This site on the target sets a mixed chemical problem. A greasy patch, formed by the target's Pro70, Ile71, Val80 and Pro82, lies beside a helix rich in positive charge (Lys59, Lys60, Arg62, Arg64, Lys68), with acidic Asp69, Glu78 and Asp79 close by. A binder has to cover the grease and also give the charges suitable partners. The target is the putative HNH nuclease YajD from Halanaerobiales; HNH nucleases are enzymes that cut DNA.

Every structure and every binding effect described here is computed, not measured.

Target sequence: MPRRLNKPCSYPGCPELVSAGNTYCEKHRKKTKKARDKEYNKYKRNPKTRKFYGSSTWKKARARKLSKDPICEYCLPEDVTPATEVDHIIPIEVDWSLRLVESNFKSACHSCHMKKSAEDRRKYDEL

The binder is a 63-residue miniprotein that meets the target with two helices and the loop between them. The starting design is the first baseline, and each variant is compared with the baseline of its moment.

Starting binder sequence: SSSKSSRSSSEARLKRLKKRMKKIMEIFKKWAKKGGISPDEAEETYKRIVEQLEKLLKKIEEE

Predicted structure:
Amino acid sequence: MPRRLNKPCSYPGCPELVSAGNTYCEKHRKKTKKARDKEYNKYKRNPKTRKFYGSSTWKKARARKLSKDPICEYCLPEDVTPATEVDHIIPIEVDWSLRLVESNFKSACHSCHMKKSAEDRRKYDEL
Amino acid sequence: SSSKSSRSSSEARLKRLKKRMKKIMEIFKKWAKKGGISPDEAEETYKRIVEQLEKLLKKIEEE
């Protein structure tokens, strides 16, 4: 090698070499910063969403859905698991107009709701 | 021998189903008061839940 390079970029699978003072190459430095800024904005986020979930309007819609569908709609039918939460099929962060549309509600047990939320993060956060 | 084992397995499934049925009915009653559903809506929901639970009871008895 004509010149000694310091180390590979620490991003998984990246072959680029960077000086010892840098963790990532320029491309991945920008990408990791962009991902970090996106996550921070999500947490600092959307007082509209927080206000909605605390509203009497939402609490009434949630109670109505649970009264109609007290069995988790995500579990296998034979499992007959009690529903304790209401999930927005399409997250309100994706489409605000669906926040009170009953066809966009599913009643869910906590476990299925957590699983669906994780799936949504993958599906929509990468758009 | 085999009847004892079969009865014990069915007893466990039945116990679990009864516990879940109780929780489901508690959730229905709690939220029916708070959810503002009409008497007709409440009756329709109750019938649907009972039918679903009765189907499952029958299925366990057939096994």

### Trial 1: R20E + E41M

In the baseline, Arg20 on the binder's helix 1 hydrogen-bonds to the backbone of the target's Asp79. Glu41 on helix 2 forms a salt bridge with the target's Arg64. True or false: R20E + E41M makes the binder a weaker predicted binder of the target?

Result: True; it is predicted to become much weaker, and the baseline stays. The model settles on no reliable placement, so there are no new contacts to read. One likely factor is charge: Glu20 puts a negative group near acidic Asp79, while Met41 cannot pair with Arg64. The two changes are not separated.

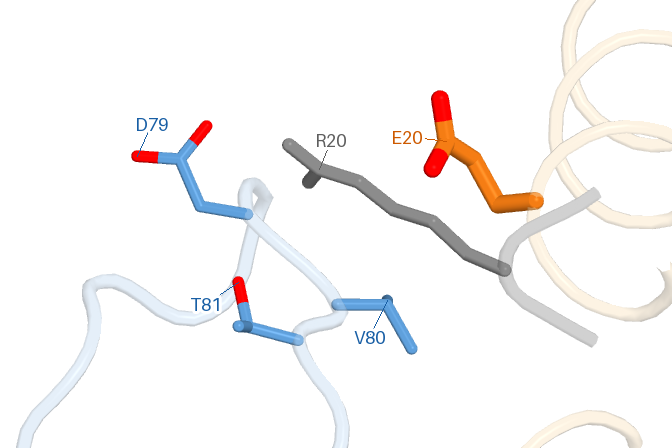
R20E, with the old side chain in gray, the new one in orange and the target's Asp79, Val80 and Thr81 in blue. Each close-up shows one of several predicted models, with close polar atoms joined by dashes; the description keeps to bonds found in a majority of the models.

### Trial 2: R20Y + K23R + I37N + L56W

Arg20 holds the backbone of the target's Asp79, and Lys23, also on helix 1, rests against Pro82. Ile37 in the loop packs against Arg64 and Ser67, and Leu56 on helix 2 covers Glu78 and Val80. I would like to ask, if you don't mind, whether R20Y + K23R + I37N + L56W is bad news for the binder's predicted binding.

Result: Yes, very bad news by prediction; the baseline stays. The binder's position on the target is again unresolved. Asn37 is more polar than isoleucine and may suit a packing position poorly, but four changes arrive together and none can be blamed alone.

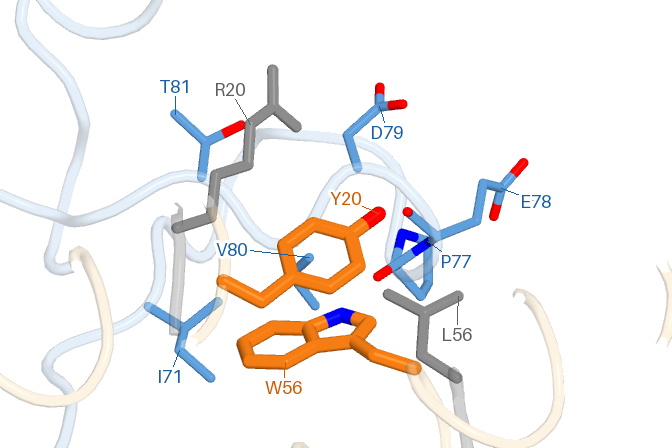
R20Y and L56W laid onto the earlier design's pose, with the target's Ile71, Pro77, Glu78, Asp79, Val80 and Thr81.

### Trial 3: I27F + I37V

Ile27 on helix 1 packs against the target's Pro70 and Pro82, and Ile37 in the loop against Arg64 and Ser67. Is predicted binding impaired by I27F + I37V?

Result: Yes, badly impaired in the prediction, and the baseline stays. No dependable pose emerges. Both new residues are still hydrophobic, so size is the likelier issue: phenylalanine is bulkier than isoleucine, and valine is smaller. Which of the two matters more is unknown.

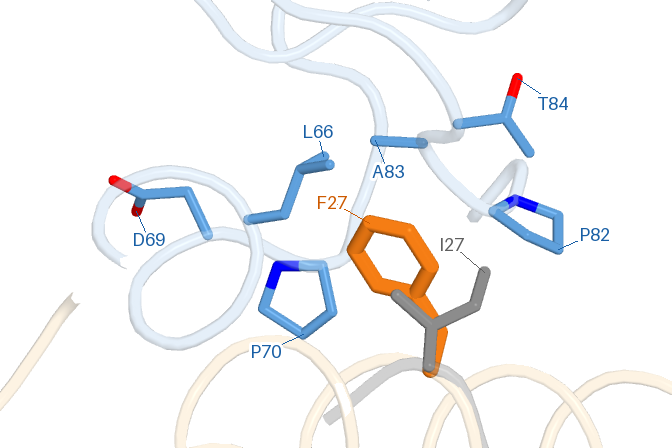
I27F laid onto the earlier design's pose, with the target's Leu66, Asp69, Pro70, Pro82, Ala83 and Thr84.

### Trial 4: R20Y + K34P + R48E + Q52Y

Arg20 bonds to the backbone of Asp79. Lys34, near the end of helix 1, only grazes Ala63, and Gln52 on helix 2 only grazes Ile71. Arg48, also on helix 2, does more: it hydrogen-bonds to the backbone of the target's Lys68 and forms a salt bridge with Asp69. Is the effect of R20Y + K34P + R48E + Q52Y on predicted affinity positive, negative, or null?

Result: Negative, and by a large margin in the prediction; the baseline stays. The pose is too uncertain to show contacts. Glu48 would set a negative charge against Asp69 where a positive one was paired, which probably hurts, though the other three changes may contribute.

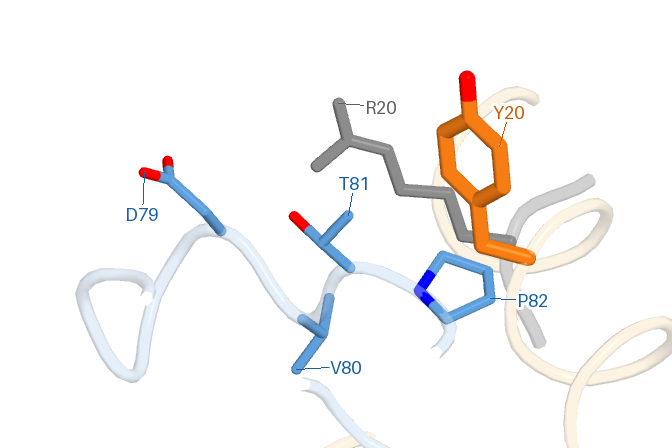
R20Y laid onto the earlier design's pose, with the target's Asp79, Val80, Thr81 and Pro82.

### Trial 5: E41L + L53A

Glu41 on helix 2 pairs with the target's Arg64. Leu53, farther along the same helix, makes only slight contact with Val80. Is the E41L + L53A variant a poorer predicted binder of the target than the baseline?

Result: Yes, a far poorer one by prediction, and the baseline stays. The model gives no trustworthy interface. Leucine carries no charge to answer Arg64, a plausible cost, but the smaller Ala53 arrives at the same time.

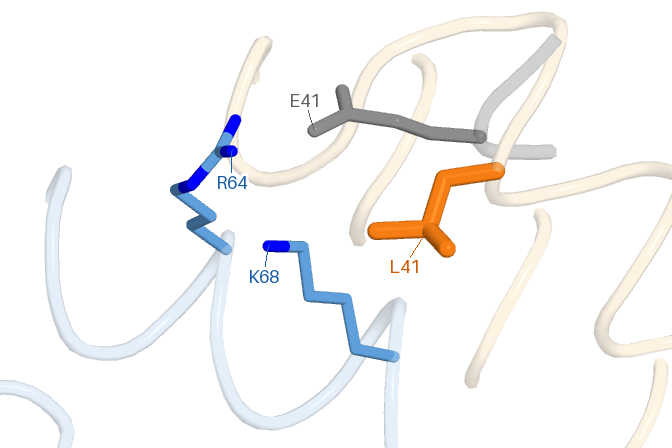
E41L laid onto the earlier design's pose, with the target's Arg64 and Lys68.

### Trial 6: R48K

Arg48 on helix 2 hydrogen-bonds to the backbone of the target's Lys68 and forms a salt bridge with Asp69. Here it changes alone. True or false: R48K makes the binder a weaker predicted binder of the target?

Result: False; it is predicted to become stronger, and this variant is the new baseline. Lys48 keeps both contacts, as its positive charge allows. Elsewhere, the binder's Thr45 now packs against Pro70, and Gln52 hydrogen-bonds to the backbone of Pro77. Why lysine should outdo arginine is not clear from the contacts at position 48 itself.

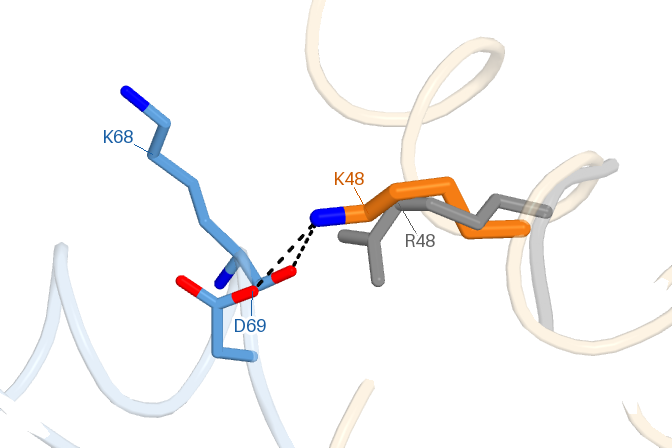
R48K beside the target's Lys68 and Asp69.

### Trial 7: I49F

Ile49 faces the target from helix 2 and packs against Pro70. I would like to ask, if you don't mind, whether I49F is bad news for the binder's predicted binding.

Result: Yes, it is predicted to be bad news, and the baseline stays. Phe49 packs against Ile71 instead of Pro70, and the binder's Phe28 loses its own contact with Pro70. The larger ring probably disturbs the packing around that proline. As this is the only change, the predicted loss belongs to it.

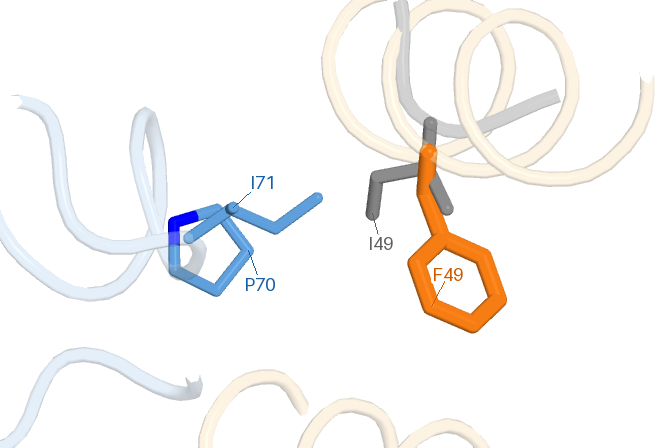
I49F beside the target's Pro70 and Ile71.

### Trial 8: R20N + W31K + I37L + L53V

Arg20 holds the backbone of Asp79. Trp31 on helix 1 packs against Ala63, Leu66 and Ser67, and Ile37 in the loop against Ser67. Leu53 on helix 2 has no steady contact with the target. Is predicted binding impaired by R20N + W31K + I37L + L53V?

Result: Not at all; it is enhanced in the prediction, and this variant becomes the baseline. Asn20 hydrogen-bonds to the backbone of Val80 and packs against Pro82. Leu37 reaches Lys68 as well as Ser67, and Val53 brushes Val80. Lys31 keeps all of tryptophan's packing, despite sitting near the like-charged Arg62. Asparagine's polarity suits its backbone bond, but the gain cannot be divided among the four changes.

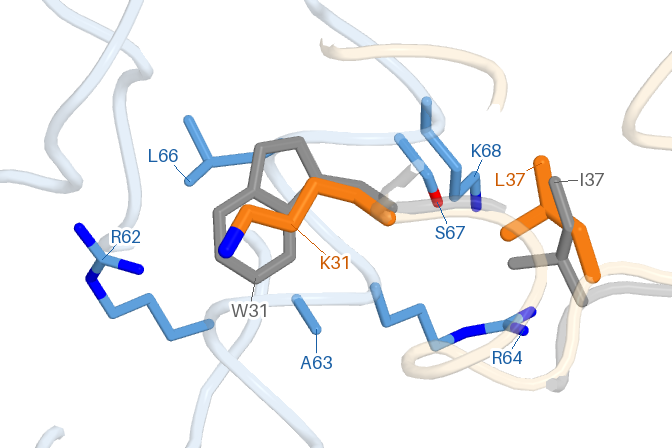
W31K and I37L beside the target's Arg62, Ala63, Arg64, Leu66, Ser67 and Lys68.

### Trial 9: K34G + E41L

Lys34 near the end of helix 1 now packs against the target's Ala63, and Glu41 on helix 2 still forms its salt bridge with Arg64. Is the effect of K34G + E41L on predicted affinity positive, negative, or null?

Result: Negative, strongly so in the prediction; the baseline stays. The placement is again unreliable. Glycine has no side chain with which to cover Ala63, and leucine cannot pair with Arg64. Either loss could matter, and the variant does not tell them apart.

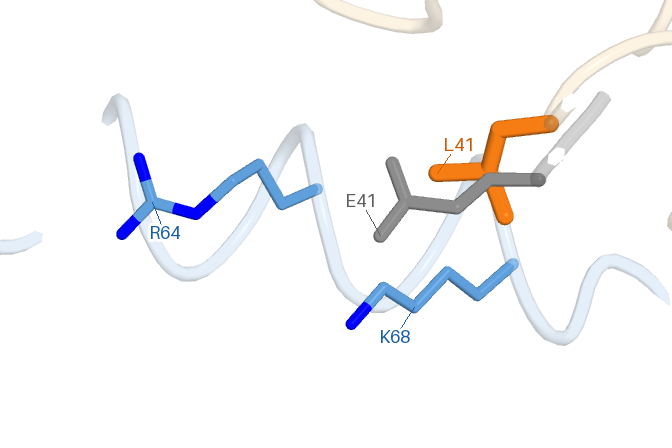
E41L beside the target's Arg64 and Lys68.

### Trial 10: F28N + K48R

Phe28 on helix 1 packs against the target's Pro70. Lys48 on helix 2 bonds to the backbone of Lys68 and pairs with Asp69. Is the F28N + K48R variant a poorer predicted binder of the target than the baseline?

Result: Yes, a poorer binder by prediction, and the baseline stays. Arg48 keeps both of lysine's contacts, whereas Asn28 leaves Pro70 and makes only light contact with Ser67. Ile24 also loses Val80, and Lys31 loses Ala63. Replacing an aromatic ring with a small polar group probably costs packing, though the return to arginine may add to the loss.

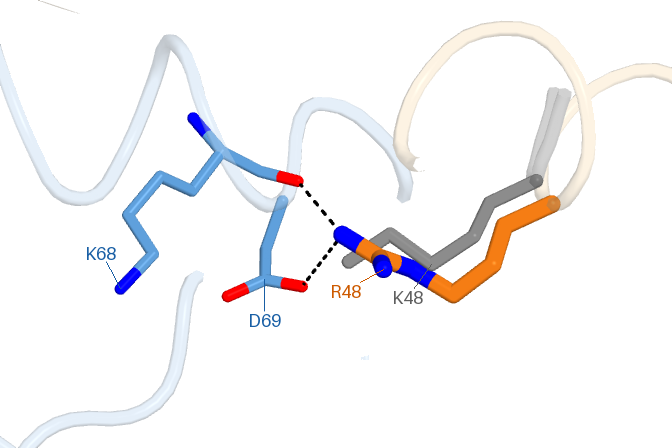
K48R beside the target's Lys68 and Asp69.

### Trial 11: L37F

Leu37, in the loop between the binder's helices, packs against the target's Ser67 and Lys68. It changes alone here. True or false: L37F makes the binder a weaker predicted binder of the target?

Result: True; it is predicted to become much weaker, and the baseline stays. The model no longer finds a secure pose. Phenylalanine is also hydrophobic, so its greater bulk is the likelier problem, but without a dependable structure this remains a guess.

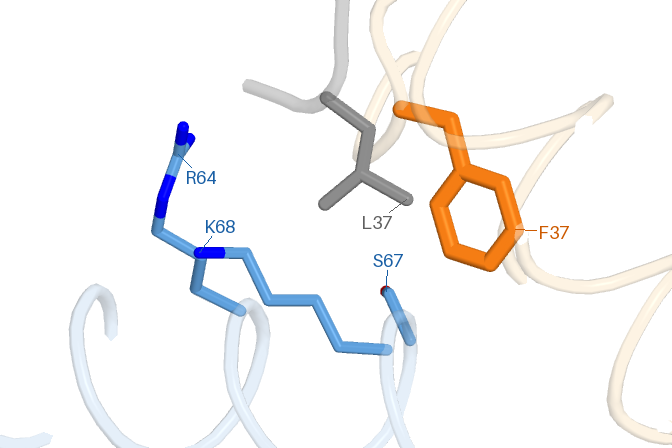
L37F beside the target's Arg64, Ser67 and Lys68.

### Trial 12: I24F + K31W

Ile24 sits at the center of the greasy patch, packing from helix 1 against the target's Pro70, Ile71, Val80 and Pro82. Lys31, farther along the helix, packs against Ala63, Leu66 and Ser67, close to Arg62. I would like to ask, if you don't mind, whether I24F + K31W is bad news for the binder's predicted binding.

Result: Yes, very bad news by prediction; the baseline stays. No firm placement is found. Phenylalanine may be too large for a position already touching four target residues, but tryptophan's return at position 31 is mixed into the same result.

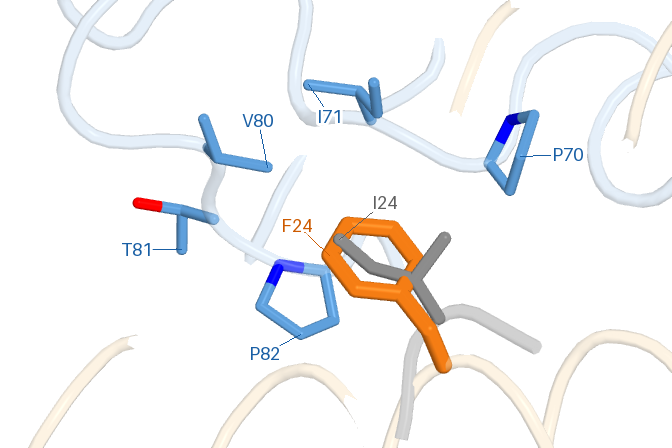
I24F beside the target's Pro70, Ile71, Val80, Thr81 and Pro82.

### Trial 13: L17F + I27L + K31R + K59R

On helix 1, Leu17 packs against the target's Val80, Ile27 against Pro70, and Lys31 against Ala63, Leu66 and Ser67. On helix 2, Lys59 lightly touches Glu78. Is predicted binding impaired by L17F + I27L + K31R + K59R?

Result: Yes, heavily impaired in the prediction, and the baseline stays. Phe17 keeps Val80, and Arg59 even gains a salt bridge with Glu78. But Leu27 slips to faint contact with Pro82 and Ala83, Arg31 loses Ala63, and the unchanged Phe28 loses Pro70. The weaker packing on Pro70 may outweigh the added charge pair; no single change can be held responsible.

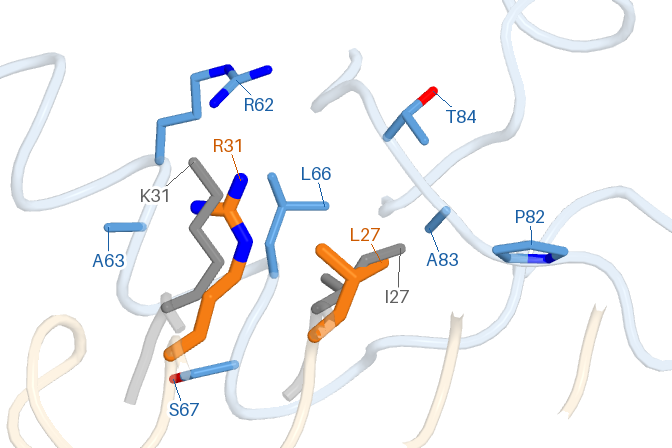
I27L and K31R beside the target's Arg62, Ala63, Leu66, Ser67, Pro82, Ala83 and Thr84.

### Trial 14: A32V + K34Y + L56Y + K59E

Ala32 on helix 1 lightly touches the target's Ser67, and Lys34 packs against Ala63. On helix 2, Leu56 covers Glu78 and Val80, and Lys59 grazes Glu78. Is the effect of A32V + K34Y + L56Y + K59E on predicted affinity positive, negative, or null?

Result: Null, as far as the prediction can tell; the baseline stays. Val32 and Tyr34 have no steady contact with the target. Tyr56 keeps leucine's partners and adds Asp79, while Glu59 only skims Pro77. Ile49 gains Ile71, but Ile24 loses Val80 and Phe28 loses Pro70. Gains and losses may roughly cancel.

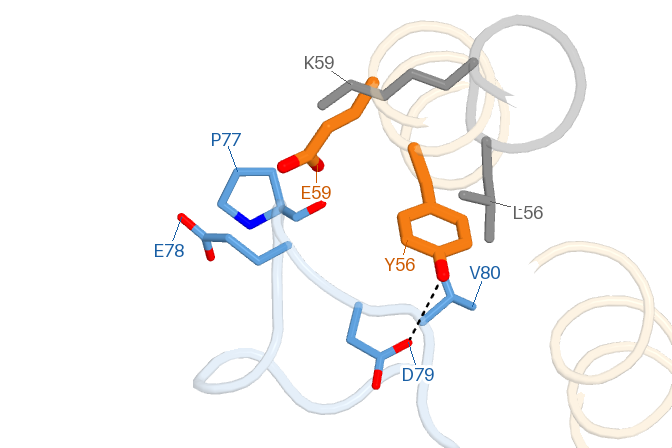
L56Y and K59E beside the target's Pro77, Glu78, Asp79 and Val80.

### Trial 15: K31N + K34I + G35N + T45R

Lys31 and Lys34 on helix 1 both pack against the target's Ala63, and Lys31 also covers Leu66 and Ser67. Gly35, at the helix end, lightly touches Lys60, Ala63 and Arg64. Thr45 on helix 2 hydrogen-bonds to the backbone of Lys68 and packs against Lys68 and Pro70. Is the K31N + K34I + G35N + T45R variant a poorer predicted binder of the target than the baseline?

Result: Yes, a poorer binder by prediction, and the baseline stays. Asn31 and Ile34 keep their packing, and Asn35 packs against Arg64. Arg45, however, retains only faint contact with Ser67 and Lys68. Leu37 loses its contacts with those same two residues, and Glu41 loses its salt bridge. A positive charge beside Lys68 probably does not help, though four changes share the result.

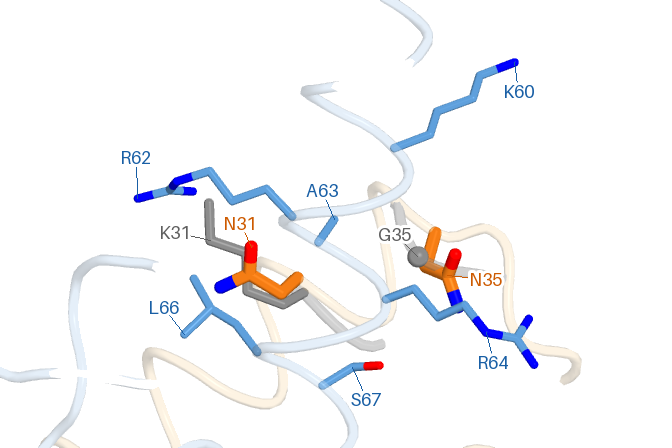
K31N and G35N beside the target's Lys60, Arg62, Ala63, Arg64, Leu66 and Ser67.

### Trial 16: Q52A + L56K

Gln52 on helix 2 packs against the target's Ile71, and one turn farther along Leu56 packs against Glu78 and Val80. True or false: Q52A + L56K makes the binder a weaker predicted binder of the target?

Result: False; it is predicted to become stronger, and this variant is the new baseline. Lys56 keeps leucine's packing and adds a hydrogen bond to the backbone of Glu78. Ala52 packs against Val80 instead of Ile71, and Thr45 gains a bond to the backbone of Ser67. A positive charge near acidic Glu78 is a plausible help, but the share owed to Ala52 is unknown.

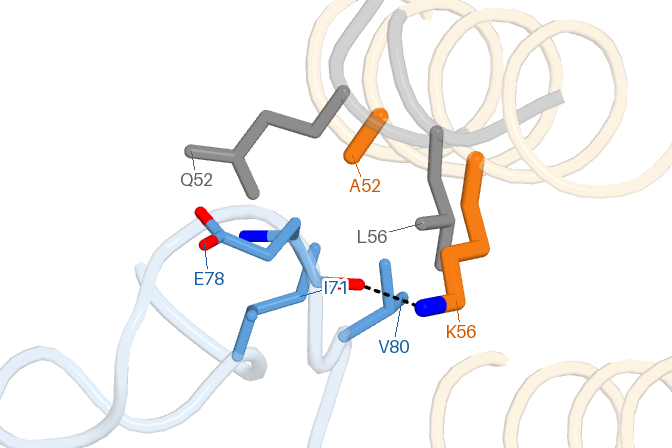
Q52A and L56K beside the target's Ile71, Glu78 and Val80.

### Trial 17: A32G

Ala32 on helix 1 lightly touches the target's Ser67, and it is the only residue to change. I would like to ask, if you don't mind, whether A32G is bad news for the binder's predicted binding.

Result: Yes, it is predicted to be bad news, and the baseline stays. Gly32 touches Ser67 as lightly as alanine did. The differences lie elsewhere: Ile27 gains Leu66 and Pro70, while Phe28 loses Pro70 and Thr45 loses its bond to the backbone of Ser67. The contacts at position 32 do not explain the drop.

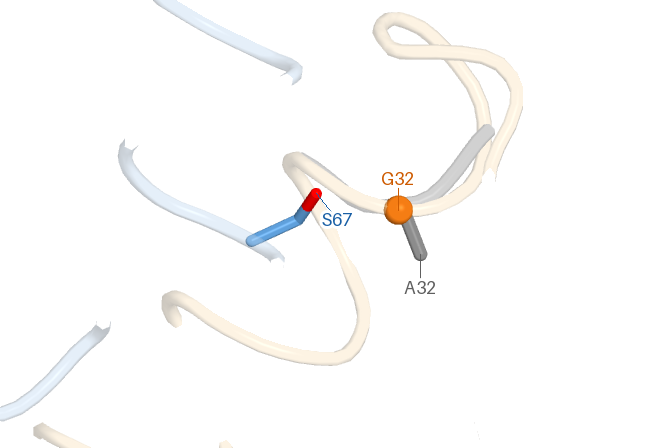
A32G beside the target's Ser67.

### Trial 18: F28L + K31A

Phe28 on helix 1 packs against the target's Pro70. Lys31 covers Ala63, Leu66 and Ser67, near Arg62. Is predicted binding impaired by F28L + K31A?

Result: Yes, severely impaired in the prediction, and the baseline stays. Leu28 drops Pro70 for a weak touch on Ser67, and Ala31 keeps only Ser67. Lys34 also loses Lys59 and Ala63, and Thr45 its bond to the backbone of Ser67. Both new side chains are smaller, which probably leaves the surface less well covered; their separate effects are unknown.

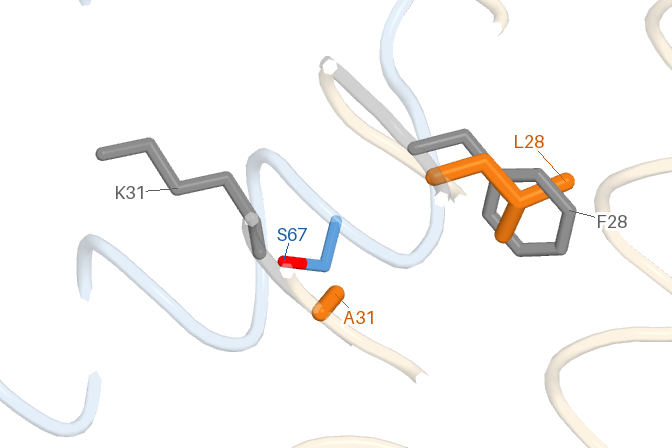
F28L and K31A, with the old binder laid onto the new pose, beside the target's Ser67.

### Trial 19: K23E + G35A

Lys23 on helix 1 packs against the target's Pro82. Gly35, at the end of that helix, makes slight contact with Lys60, Ala63 and Arg64. Is the effect of K23E + G35A on predicted affinity positive, negative, or null?

Result: Negative, and large in the prediction; the baseline stays. Glu23 still packs against Pro82, and Ala35 makes contacts as slight as glycine's. The visible losses are indirect: Phe28 leaves Pro70, and Lys31 leaves Ala63. The local contacts do not explain so large a drop.

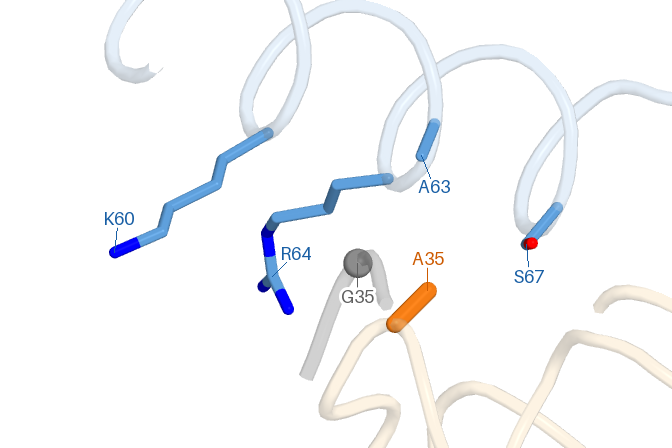
G35A beside the target's Lys60, Ala63, Arg64 and Ser67.

### The best design and what this target wants

The overall best is the Q52A + L56K variant from trial 16, which also carries R48K and R20N + W31K + I37L + L53V. It is predicted to bind far better than the starting design.

Final binder sequence: SSSKSSRSSSEARLKRLKKNMKKIMEIFKKKAKKGGLSPDEAEETYKKIVEAVEKKLKKIEEE

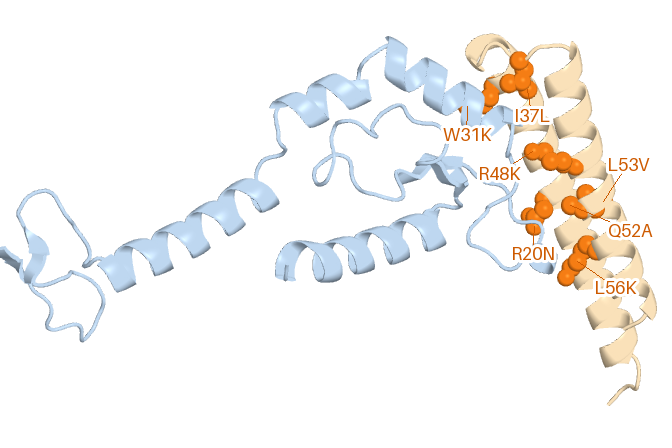
The whole final complex, with the target in pale blue, the binder in pale orange and the side chains that differ from the start as orange spheres.

For the greasy patch, the predictions favor fitted hydrophobic side chains on the binder: Leu17, Ile24 and Ile49, with Phe28 on Pro70. More bulk is not better. I49F alone is predicted to weaken binding, and I24F and L17F appear only in losing combinations. Smaller or polar replacements for Phe28 also fare badly, though always with a second change. The loop position favors Leu37; phenylalanine there, tested alone, is predicted to be very costly.

For the charges, the predictions favor Glu41 opposite the target's Arg64. Every variant replacing it does far worse, though never with that change alone. Position 48 wants a positive side chain to meet Asp69, and lysine is predicted to beat arginine in the one direct test. Lys56 near Glu78 and Asn20 on the backbone of Val80 both belong to improved combinations, so their own shares remain open.

Lys31 packs well against Ala63, Leu66 and Ser67 despite nearby Arg62, and each later replacement sits in a variant predicted to be worse. Thr45 looks worth keeping for its bonds to the target's backbone, while arginine there belongs to a losing group. Ala32 is best left alone, since even glycine is predicted to cost affinity. Above all, the predictions advise against oversized side chains in the packed positions and against removing or reversing a charge that already has a partner.